Redesigning a nanobody against LolD

The target is the lipoprotein-releasing system ATP-binding protein LolD from Pseudomonadota: MSNLIECRQVSYHYNSGKVETPVLEALNLSISSGESIAILGQSGCGKSTLLNLLGGMSQPSKGEVHLNGANLGKLSEDKITELRAQHLGFVYQFHHLLKDFSALDNVAMPLLIRGDDKQAALTSAGELLSKVGLQDRLDHRPAELSGGERQRVAIARALITQPSCLLADEPTGNLDARNAADVLGLMIELNQAQNSALVMVTHDKKIAQKMQRILILENGQLSES

The starting nanobody, numbered sequentially rather than by an antibody scheme, is: DVQLVESGGGLVQAGGSLGLSCAASGTTSKNYLMGWYRQAPGKQREMVATSFGGKLIKYADSAKGRFTISRDNAKNTVYLQMNSLKPEDTAVYYCNYMAIDQIGFPKEYWGQGTQVTVSS

Structure prediction before any mutation:
Amino acid sequence: MSNLIECRQVSYHYNSGKVETPVLEALNLSISSGESIAILGQSGCGKSTLLNLLGGMSQPSKGEVHLNGANLGKLSEDKITELRAQHLGFVYQFHHLLKDFSALDNVAMPLLIRGDDKQAALTSAGELLSKVGLQDRLDHRPAELSGGERQRVAIARALITQPSCLLADEPTGNLDARNAADVLGLMIELNQAQNSALVMVTHDKKIAQKMQRILILENGQLSES
Amino acid sequence: DVQLVESGGGLVQAGGSLGLSCAASGTTSKNYLMGWYRQAPGKQREMVATSFGGKLIKYADSAKGRFTISRDNAKNTVYLQMNSLKPEDTAVYYCNYMAIDQIGFPKEYWGQGTQVTVSS
Repeated sequence: MSNLIECRQVSYHYNSGKVETPVLEALNLSISSGESIAILGQSGCGKSTLLNLLGGMSQPSKGEVHLNGANLGKLSEDKITELRAQHLGFVYQFHHLLKDFSALDNVAMPLLIRGDDKQAALTSAGELLSKVGLQDRLDHRPAELSGGERQRVAIARALITQPSCLLADEPTGNLDARNAADVLGLMIELNQAQNSALVMVTHDKKIAQKMQRILILENGQLSES
Repeated sequence: DVQLVESGGGLVQAGGSLGLSCAASGTTSKNYLMGWYRQAPGKQREMVATSFGGKLIKYADSAKGRFTISRDNAKNTVYLQMNSLKPEDTAVYYCNYMAIDQIGFPKEYWGQGTQVTVSS
């Protein structure tokens, strides 16, 4: 089956007392193996909300999200966590690296969460950090790295499990233009080398244009560009 | 929410030992870090030792060789054995619990702290 992630009539709203504030309205979306998709929209339009639903970090108010054929709404929290660890990587605008751990430790952590042997996980993390140009930074903590270097660590962390899909939330939004271009190019290259799908939310049209499909998120709905 | 209960602090002479413990209760993730941070008067809070499931253990340089972190996973409890204590180790010691997920934001919880005072 070719659909990795599928949204079926997905709606999402916040509750504030008796008032519902709609964010997403009856969305349909299918993401296939190896596909790259940009979700383009203005700040505050629900891009991160959608990405969280795709990653199973929240549940829709209506409709269903399926990951690798499994309806996330019918699974326990533990089972959803297992599916995320197996199939998904995530890159955030603000990297969320563990500040007291080295670059090596941060990249190995998803493998340790998965239950891999410690030495095998550290070896794999070191090899991937070398591929992102950080072979001389393995034992550096996030505070000892530049913003671009920290984001490269975050990309390596997201890809170390060789996920079926990479979910990226404004992955270069906190970088200057030159660093942003370099980091974005690296992310796309490494993701393609793994034949992984890529879903990126962004407000930047130039970044979105590097993807195979561009979808516009506006007024709680998706449309083709 | 996770609740953390520390115990074991107190006053000790230089060269002595203390053991700290911290038990986590409430809703917990399967994947978490537990450990110890400290804050001396006039200084920033700093990591002392932390552990992920016994597989990954990190110590501050100031703690290596003198402090040992250990865990009882069945009780969600972490211990810090502090040996060869120095006046410089005087601080409030905080238990830290950090729920981690491969894709989600880490969630961090702190205990109320326990005072360790090392007299010269």

All structures, and all judgments of whether an edit strengthens, weakens or preserves binding, are computed rather than measured.

1. The first mutant changes the binder's CDR3: isoleucine 100 to threonine, isoleucine 103 to valine and glycine 104 to leucine. In the parent, here the starting design, Ile100 rests on target Met109 and Ile113, Ile103 meets target Met57 and Tyr92, and Gly104 grazes that tyrosine. Predicted binding moves downward, so the parent stays. Leu104 reaches target Phe90 and Tyr92, but Val103 moves to target Arg157 and Thr100 only brushes target Ile113. Lost hydrophobic packing may outweigh the gain.

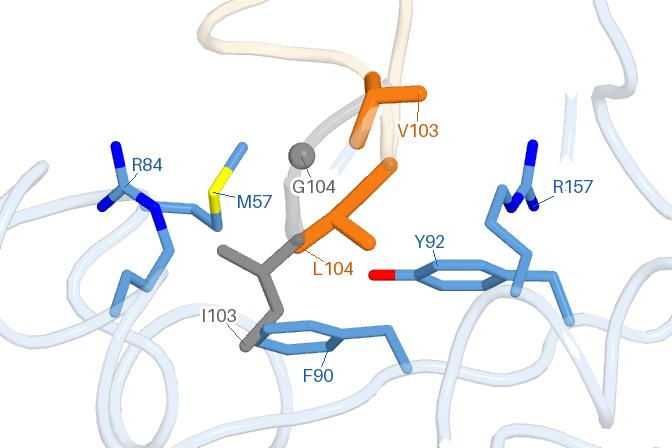
Isoleucine 103 to valine and glycine 104 to leucine, with old side chains gray, new ones orange, and target residues including Phe90, Tyr92 and Arg157 blue. Here and below, any dashes link polar atoms that lie close in one sampled model; only those that persist from model to model count as bonds in the text.

2. The edits are leucine 33 to aspartate, threonine 50 to alanine and leucine 56 to proline. The old residues all touch target Phe101, and Leu56 also meets target Asp105 and Leu112. The mutant is predicted to bind far less tightly and is dropped. No reliable pose emerges, so any explanation is tentative: a charge and a smaller side chain may suit the aromatic ring poorly, and proline may distort CDR2.

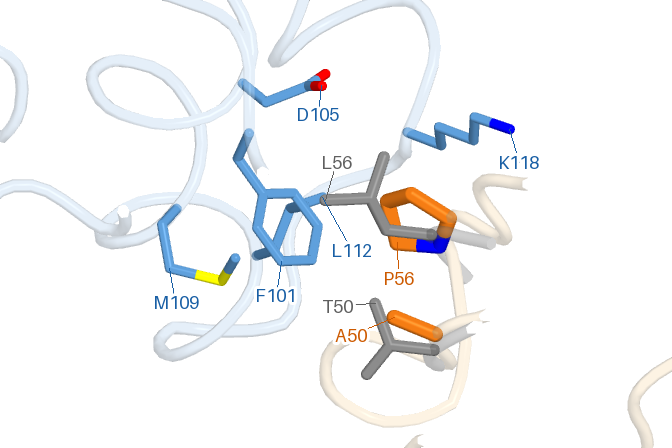
Leucine 56 to proline and threonine 50 to alanine, laid onto the parent's pose near target Phe101, Asp105 and Leu112.

3. This mutant combines lysine 30 to arginine, leucine 56 to methionine, glutamine 102 to glutamate and phenylalanine 105 to tyrosine. On the target, the old residues respectively contact Asp78, the Phe101 patch, Ala85, and Tyr92 with His96. The binder is now predicted to bind far less readily, and the parent stands. Arg30 and Met56 keep the old partners and Glu102 forms a salt bridge with target Arg84, while Tyr105 leaves target Tyr92 and binder Met47 leaves target Asp100. These mixed changes do not explain so large a drop.

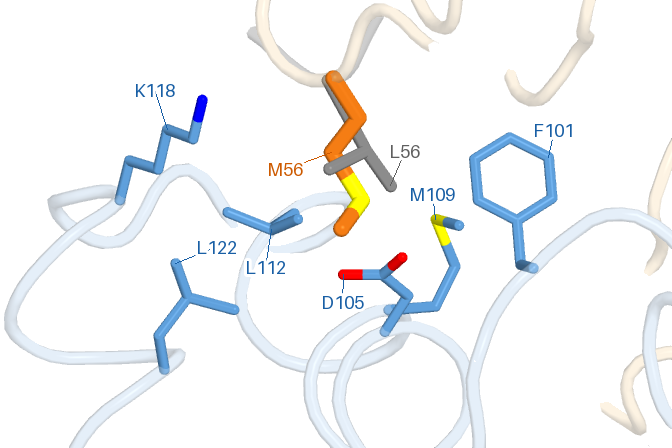
Leucine 56 to methionine, with target Phe101, Asp105, Met109 and Leu112.

4. Next come threonine 50 to isoleucine, phenylalanine 52 to tyrosine and aspartate 101 to arginine. Thr50 touches target Phe101, Phe52 covers Met109, Leu112 and Ile113 on a target helix, and Asp101 skims target Thr81. The computed result is that binding holds roughly steady, and the edits are not kept. Ile50 and Tyr52 preserve the packing, which may explain the tolerance. Arg101 adds a salt bridge to target Asp78 without evident net benefit.

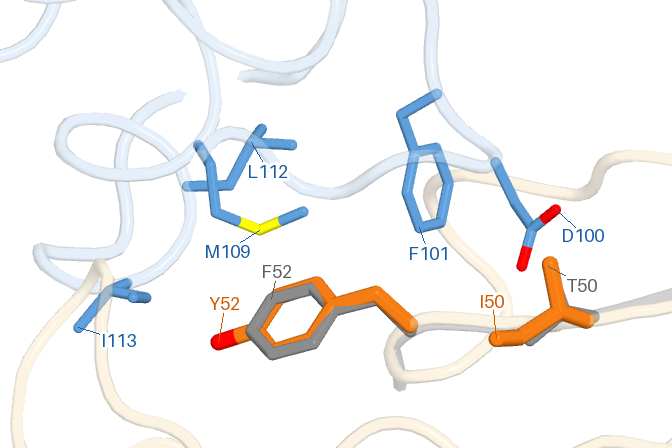
Phenylalanine 52 to tyrosine and threonine 50 to isoleucine, with target Phe101, Met109, Leu112 and Ile113.

5. A single edit, glutamine 102 to serine, shortens a side chain lying against target Ala85. Carrying it, the binder is expected to attach about as firmly, and the parent is retained. Ser102 still meets that alanine, suggesting that glutamine's extra length contributes little.

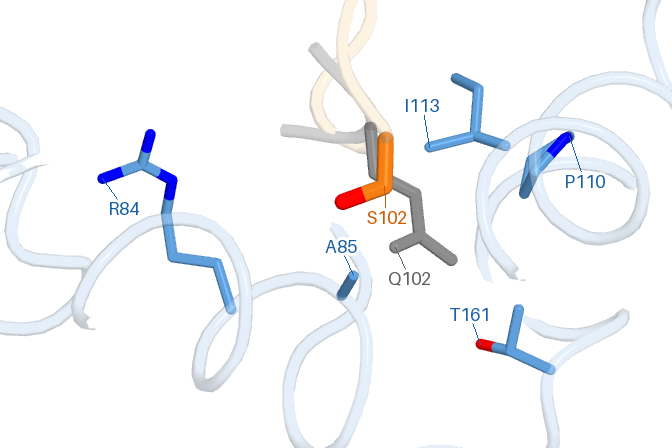
Glutamine 102 to serine, with target Arg84 and Ala85.

6. Phenylalanine 105 to glutamine replaces a ring that rests on target Tyr92 and His96. Modelled binding rises, and this mutant becomes the parent. Gln105 only grazes target Tyr92, so its own contacts do not explain the gain. However, Gln102 now lies against target Met57, and Ile103 against target Met109 and Arg157, suggesting that removing the ring lets CDR3 settle differently.

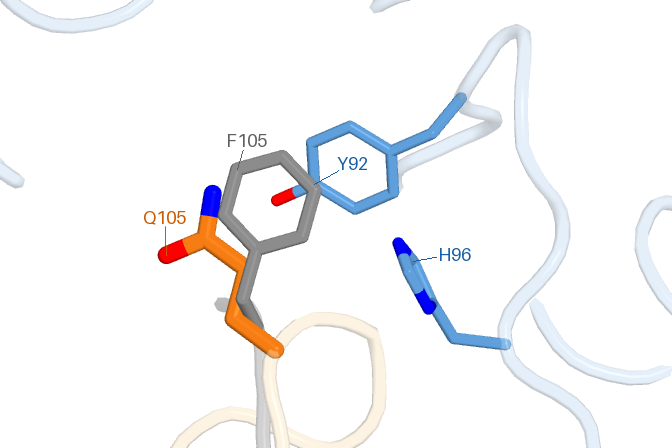
Phenylalanine 105 to glutamine, with target Tyr92 and His96.

7. Glutamine 102 to serine returns alongside isoleucine 103 to leucine and glycine 104 to glutamate. Gln102 and Ile103 have the contacts just described, while Gly104 lightly touches target Tyr92, His96 and Arg157. The edits are expected to leave the binder holding more tightly, and all are carried forward. Ser102 makes little contact, Leu103 nestles among target Met109, Pro110, Ile113 and Arg157, and Glu104 lies against target Met57, Phe90 and Tyr92. Fuller packing is the likely reason, though no edit is isolated.

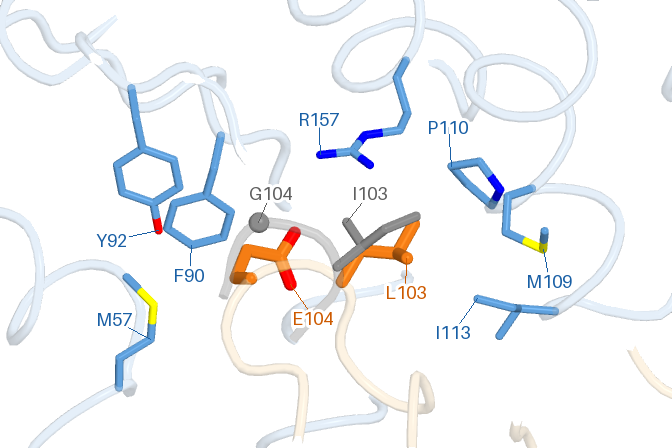
Isoleucine 103 to leucine and glycine 104 to glutamate, with target Phe90, Tyr92, Met109, Pro110 and Ile113.

8. Leucine 103 to valine alters only the residue seated among target Met109, Pro110, Ile113 and Arg157. The binder is now predicted to bind less readily, so leucine stays. Val103 leaves that pocket for target Phe90, and binder Lys55 loses a hydrogen bond to the backbone of target Leu112. The shorter, beta-branched valine apparently cannot fill the space as leucine does.

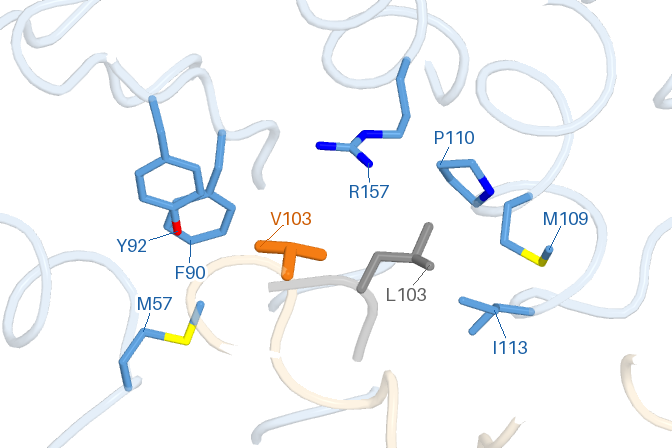
Leucine 103 to valine, with target Phe90, Met109, Pro110, Ile113 and Arg157.

9. The edits are phenylalanine 52 to leucine, methionine 98 to valine, isoleucine 100 to valine and glutamate 104 to isoleucine. Phe52 and Ile100 cover the target's Met109 helix, Met98 brushes target Leu98, and Glu104 meets target Met57, Phe90 and Tyr92. The predicted outcome is that binding deteriorates, and the parent remains. Val98 and Ile104 keep the former contacts, but Leu52 only skims the helix and Val100 loses target Met109. Smaller side chains plausibly leave this hydrophobic surface poorly covered.

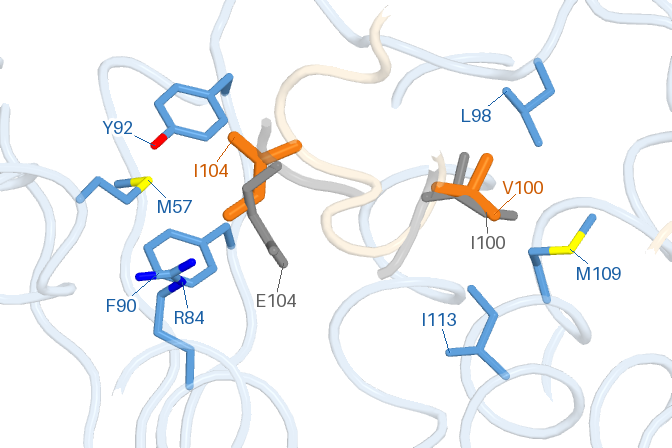
Glutamate 104 to isoleucine and isoleucine 100 to valine, with target Phe90, Tyr92, Met109 and Ile113.

10. This mutant has leucine 33 to glutamate, threonine 50 to glycine and aspartate 101 to arginine. Leu33 touches target Leu98 and Phe101, Thr50 shares that ring, and Asp101 grazes target Thr81 and Ile113. With these edits the binder is expected to attach far less firmly, and they are discarded. Glu33 and Gly50 both lose target Phe101, while Arg101 pairs with target Glu77 but approaches the like-charged target Arg84. Since mutant 4 tolerates this arginine, the lost packing is the likelier cause.

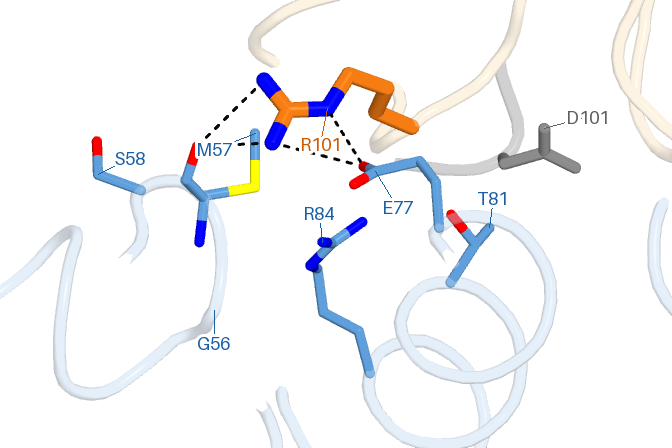
Aspartate 101 to arginine, with the parent laid onto the new pose near target Met57, Glu77 and Arg84.

11. Here leucine 33 to glutamine joins lysine 55 to arginine, leucine 56 to lysine and leucine 103 to arginine. Leu33 and Leu56 contact target Phe101, Lys55 hydrogen-bonds to target Leu112 and Lys118, and Leu103 fills the pocket by target Pro110. Computed binding falls steeply, leaving the parent in place. The mutant cannot be positioned with confidence. Polar replacements for the leucines presumably remove hydrophobic packing, and Arg103 may repel target Arg157.

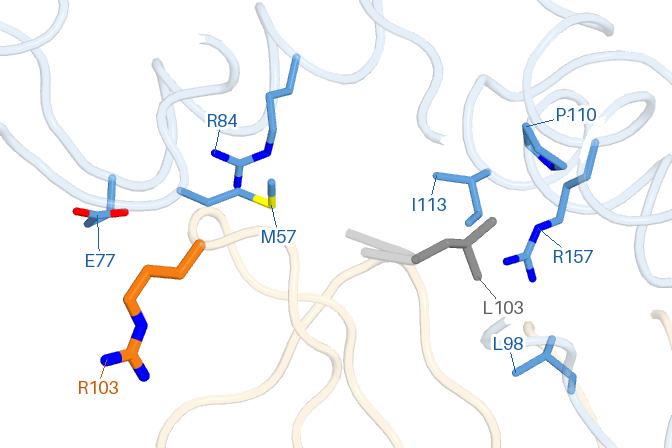
Leucine 103 to arginine, laid onto the parent's pose near target Pro110, Ile113 and Arg157.

12. The edits are asparagine 31 to leucine, phenylalanine 52 to leucine and lysine 58 to tyrosine. Asn31 touches target Ile113, Phe52 covers the same helix, and Lys58 lies on target Phe101 while forming a salt bridge with target Asp105. The mutant is expected to bind less tightly and is set aside. In a shifted pose, Leu31 and Leu52 rest only on target Ile113, and Tyr58 keeps the ring contact without the salt bridge. Lost charge pairing and thinner helix coverage may both contribute.

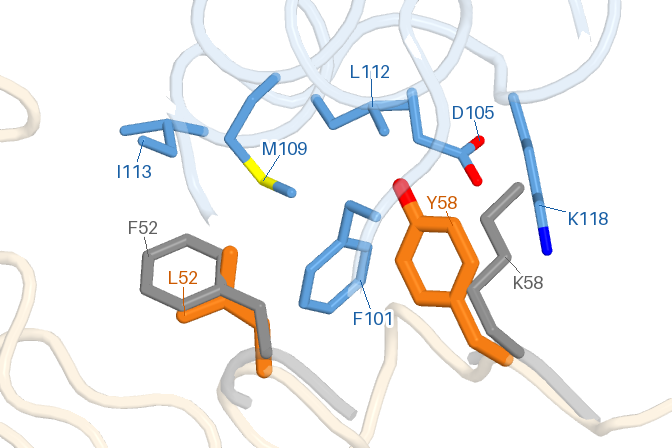
Lysine 58 to tyrosine and phenylalanine 52 to leucine, with the parent laid onto the new pose near target Phe101, Asp105 and Ile113.

13. Leucine 56 to isoleucine comes with lysine 58 to glutamine and leucine 103 to threonine. Leu56 and Lys58 both contact target Phe101 and Asp105, and Leu103 occupies its pocket. The binder is now modelled as binding far less readily, so the parent continues. Ile56 keeps its partners, Gln58 trades the salt bridge for a hydrogen bond, and Thr103 moves to target Arg84, Phe90 and Tyr92. The vacated pocket, as in mutant 8, and the lost charge are plausible causes.

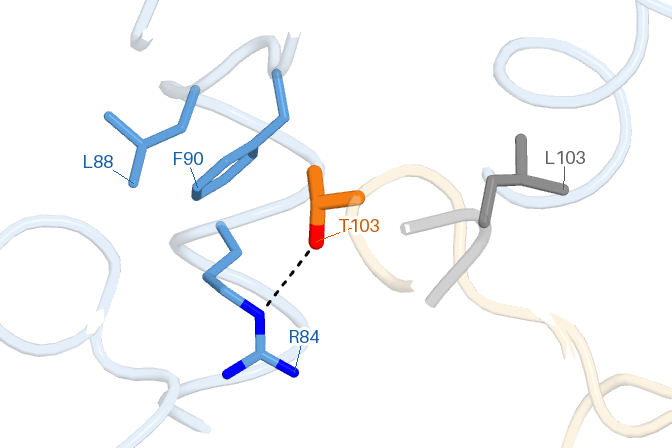
Leucine 103 to threonine, with the parent laid onto the new pose near target Arg84, Leu88 and Phe90.

14. This mutant combines leucine 33 to isoleucine, lysine 55 to leucine, methionine 98 to isoleucine and proline 106 to glutamine. Leu33 touches target Leu98 and Phe101, Lys55 hydrogen-bonds to target Leu112 and Lys118, Met98 brushes target Leu98, and Pro106 has no stable partner. The prediction is that binding improves, making this the parent. Ile33 preserves the packing, Leu55 lies against target Leu112 and Lys118, Ile98 makes no lasting contact, and Gln106 hydrogen-bonds to the backbone of target His96. The new packing and hydrogen bond may both help, but their effects cannot be separated.

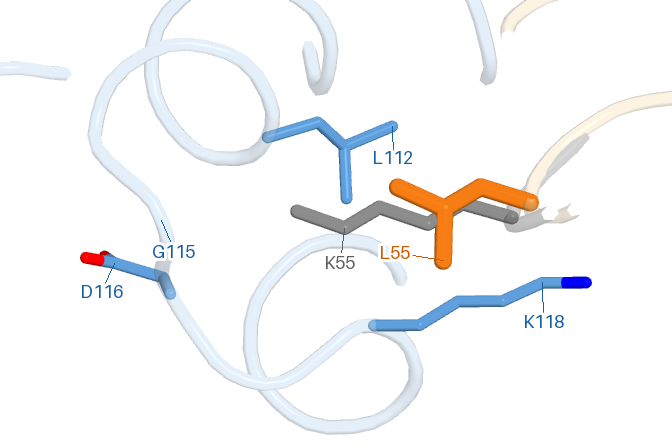
Lysine 55 to leucine, with target Leu112 and Lys118.

15. The edits are leucine 55 to glycine, leucine 56 to glutamate and leucine 103 to proline. Leu55 contacts target Leu112 and Lys118, Leu56 the target's Phe101 patch, and Leu103 its pocket. Carrying them, the binder is predicted to attach far less firmly, and none is kept. The pose shifts: Gly55 loses contact, Glu56 leaves target Phe101 and pairs with target Lys118, and Pro103 retains only target Arg157. A new salt bridge seems a poor exchange for so much nonpolar contact.

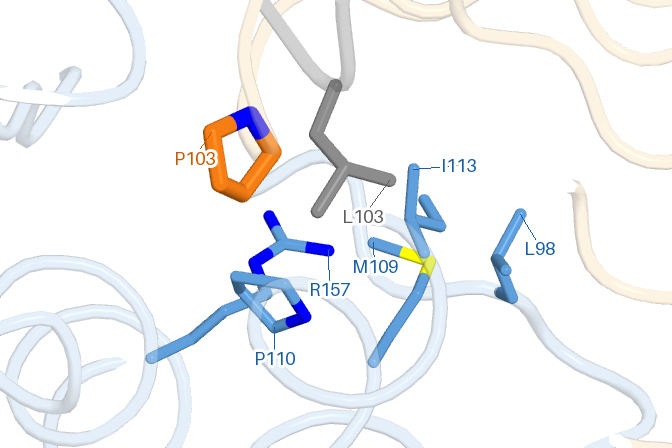
Leucine 103 to proline, with target Met109, Pro110, Ile113 and Arg157.

16. Leucine 56 to threonine accompanies aspartate 101 to asparagine and leucine 103 to isoleucine. Leu56 meets target Phe101, Asp105 and Leu112, Asp101 grazes target Thr81 and Ile113, and Leu103 sits in its pocket. Modelled binding moves sharply downward, and the parent stays. Ile103 keeps the pocket contacts and Asn101 remains peripheral, but Thr56 holds only target Phe101. Binder Leu55 also loses its packing, and Ile100 loses target Met109, suggesting a looser fit along the helix.

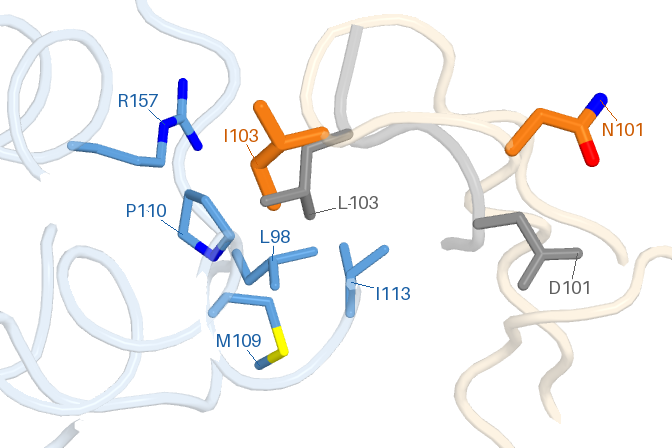
Leucine 103 to isoleucine and aspartate 101 to asparagine, with target Met109, Pro110, Ile113 and Arg157.

The best design is mutant 14, which inherits the edits of mutants 6 and 7 and is predicted to bind far better than the start: DVQLVESGGGLVQAGGSLGLSCAASGTTSKNYIMGWYRQAPGKQREMVATSFGGLLIKYADSAKGRFTISRDNAKNTVYLQMNSLKPEDTAVYYCNYIAIDSLEQQKEYWGQGTQVTVSS

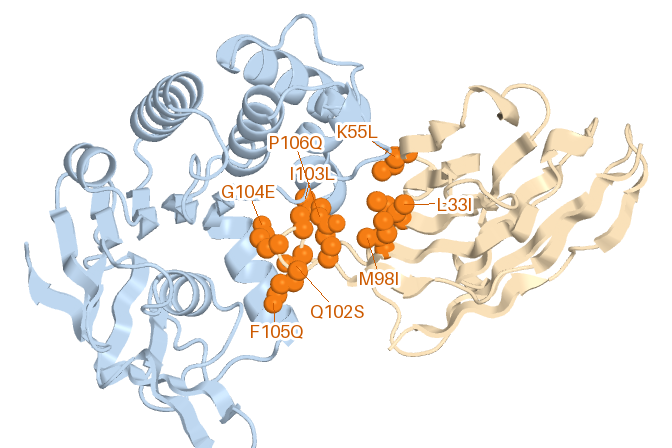
The final complex, with the target pale blue, the binder pale orange and side chains that differ from the start as orange spheres.

The predictions favor a binder that covers the target's Phe101 loop and its helical Met109, Leu112 and Ile113 with nonpolar side chains. That means leucine or isoleucine at binder position 33, an aromatic ring at 52, leucine at 55 and 56, and isoleucine at 100. Binder Lys58 adds a salt bridge to target Asp105, while framework Tyr37 and Met47 meet target Asp100. In CDR3, single edits support leucine over valine at 103 and glutamine over phenylalanine at 105. Glu104, against target Phe90 and Tyr92, and Gln106, bonded to the target backbone, are favored only as parts of combinations.

The predictions disfavor polar or charged residues at binder positions 33 and 103, smaller side chains at 52 and 100, and replacement of Leu56 or Lys58, although this evidence comes from grouped edits. Above all, they favor keeping the hydrophobic packing over trading it for new salt bridges.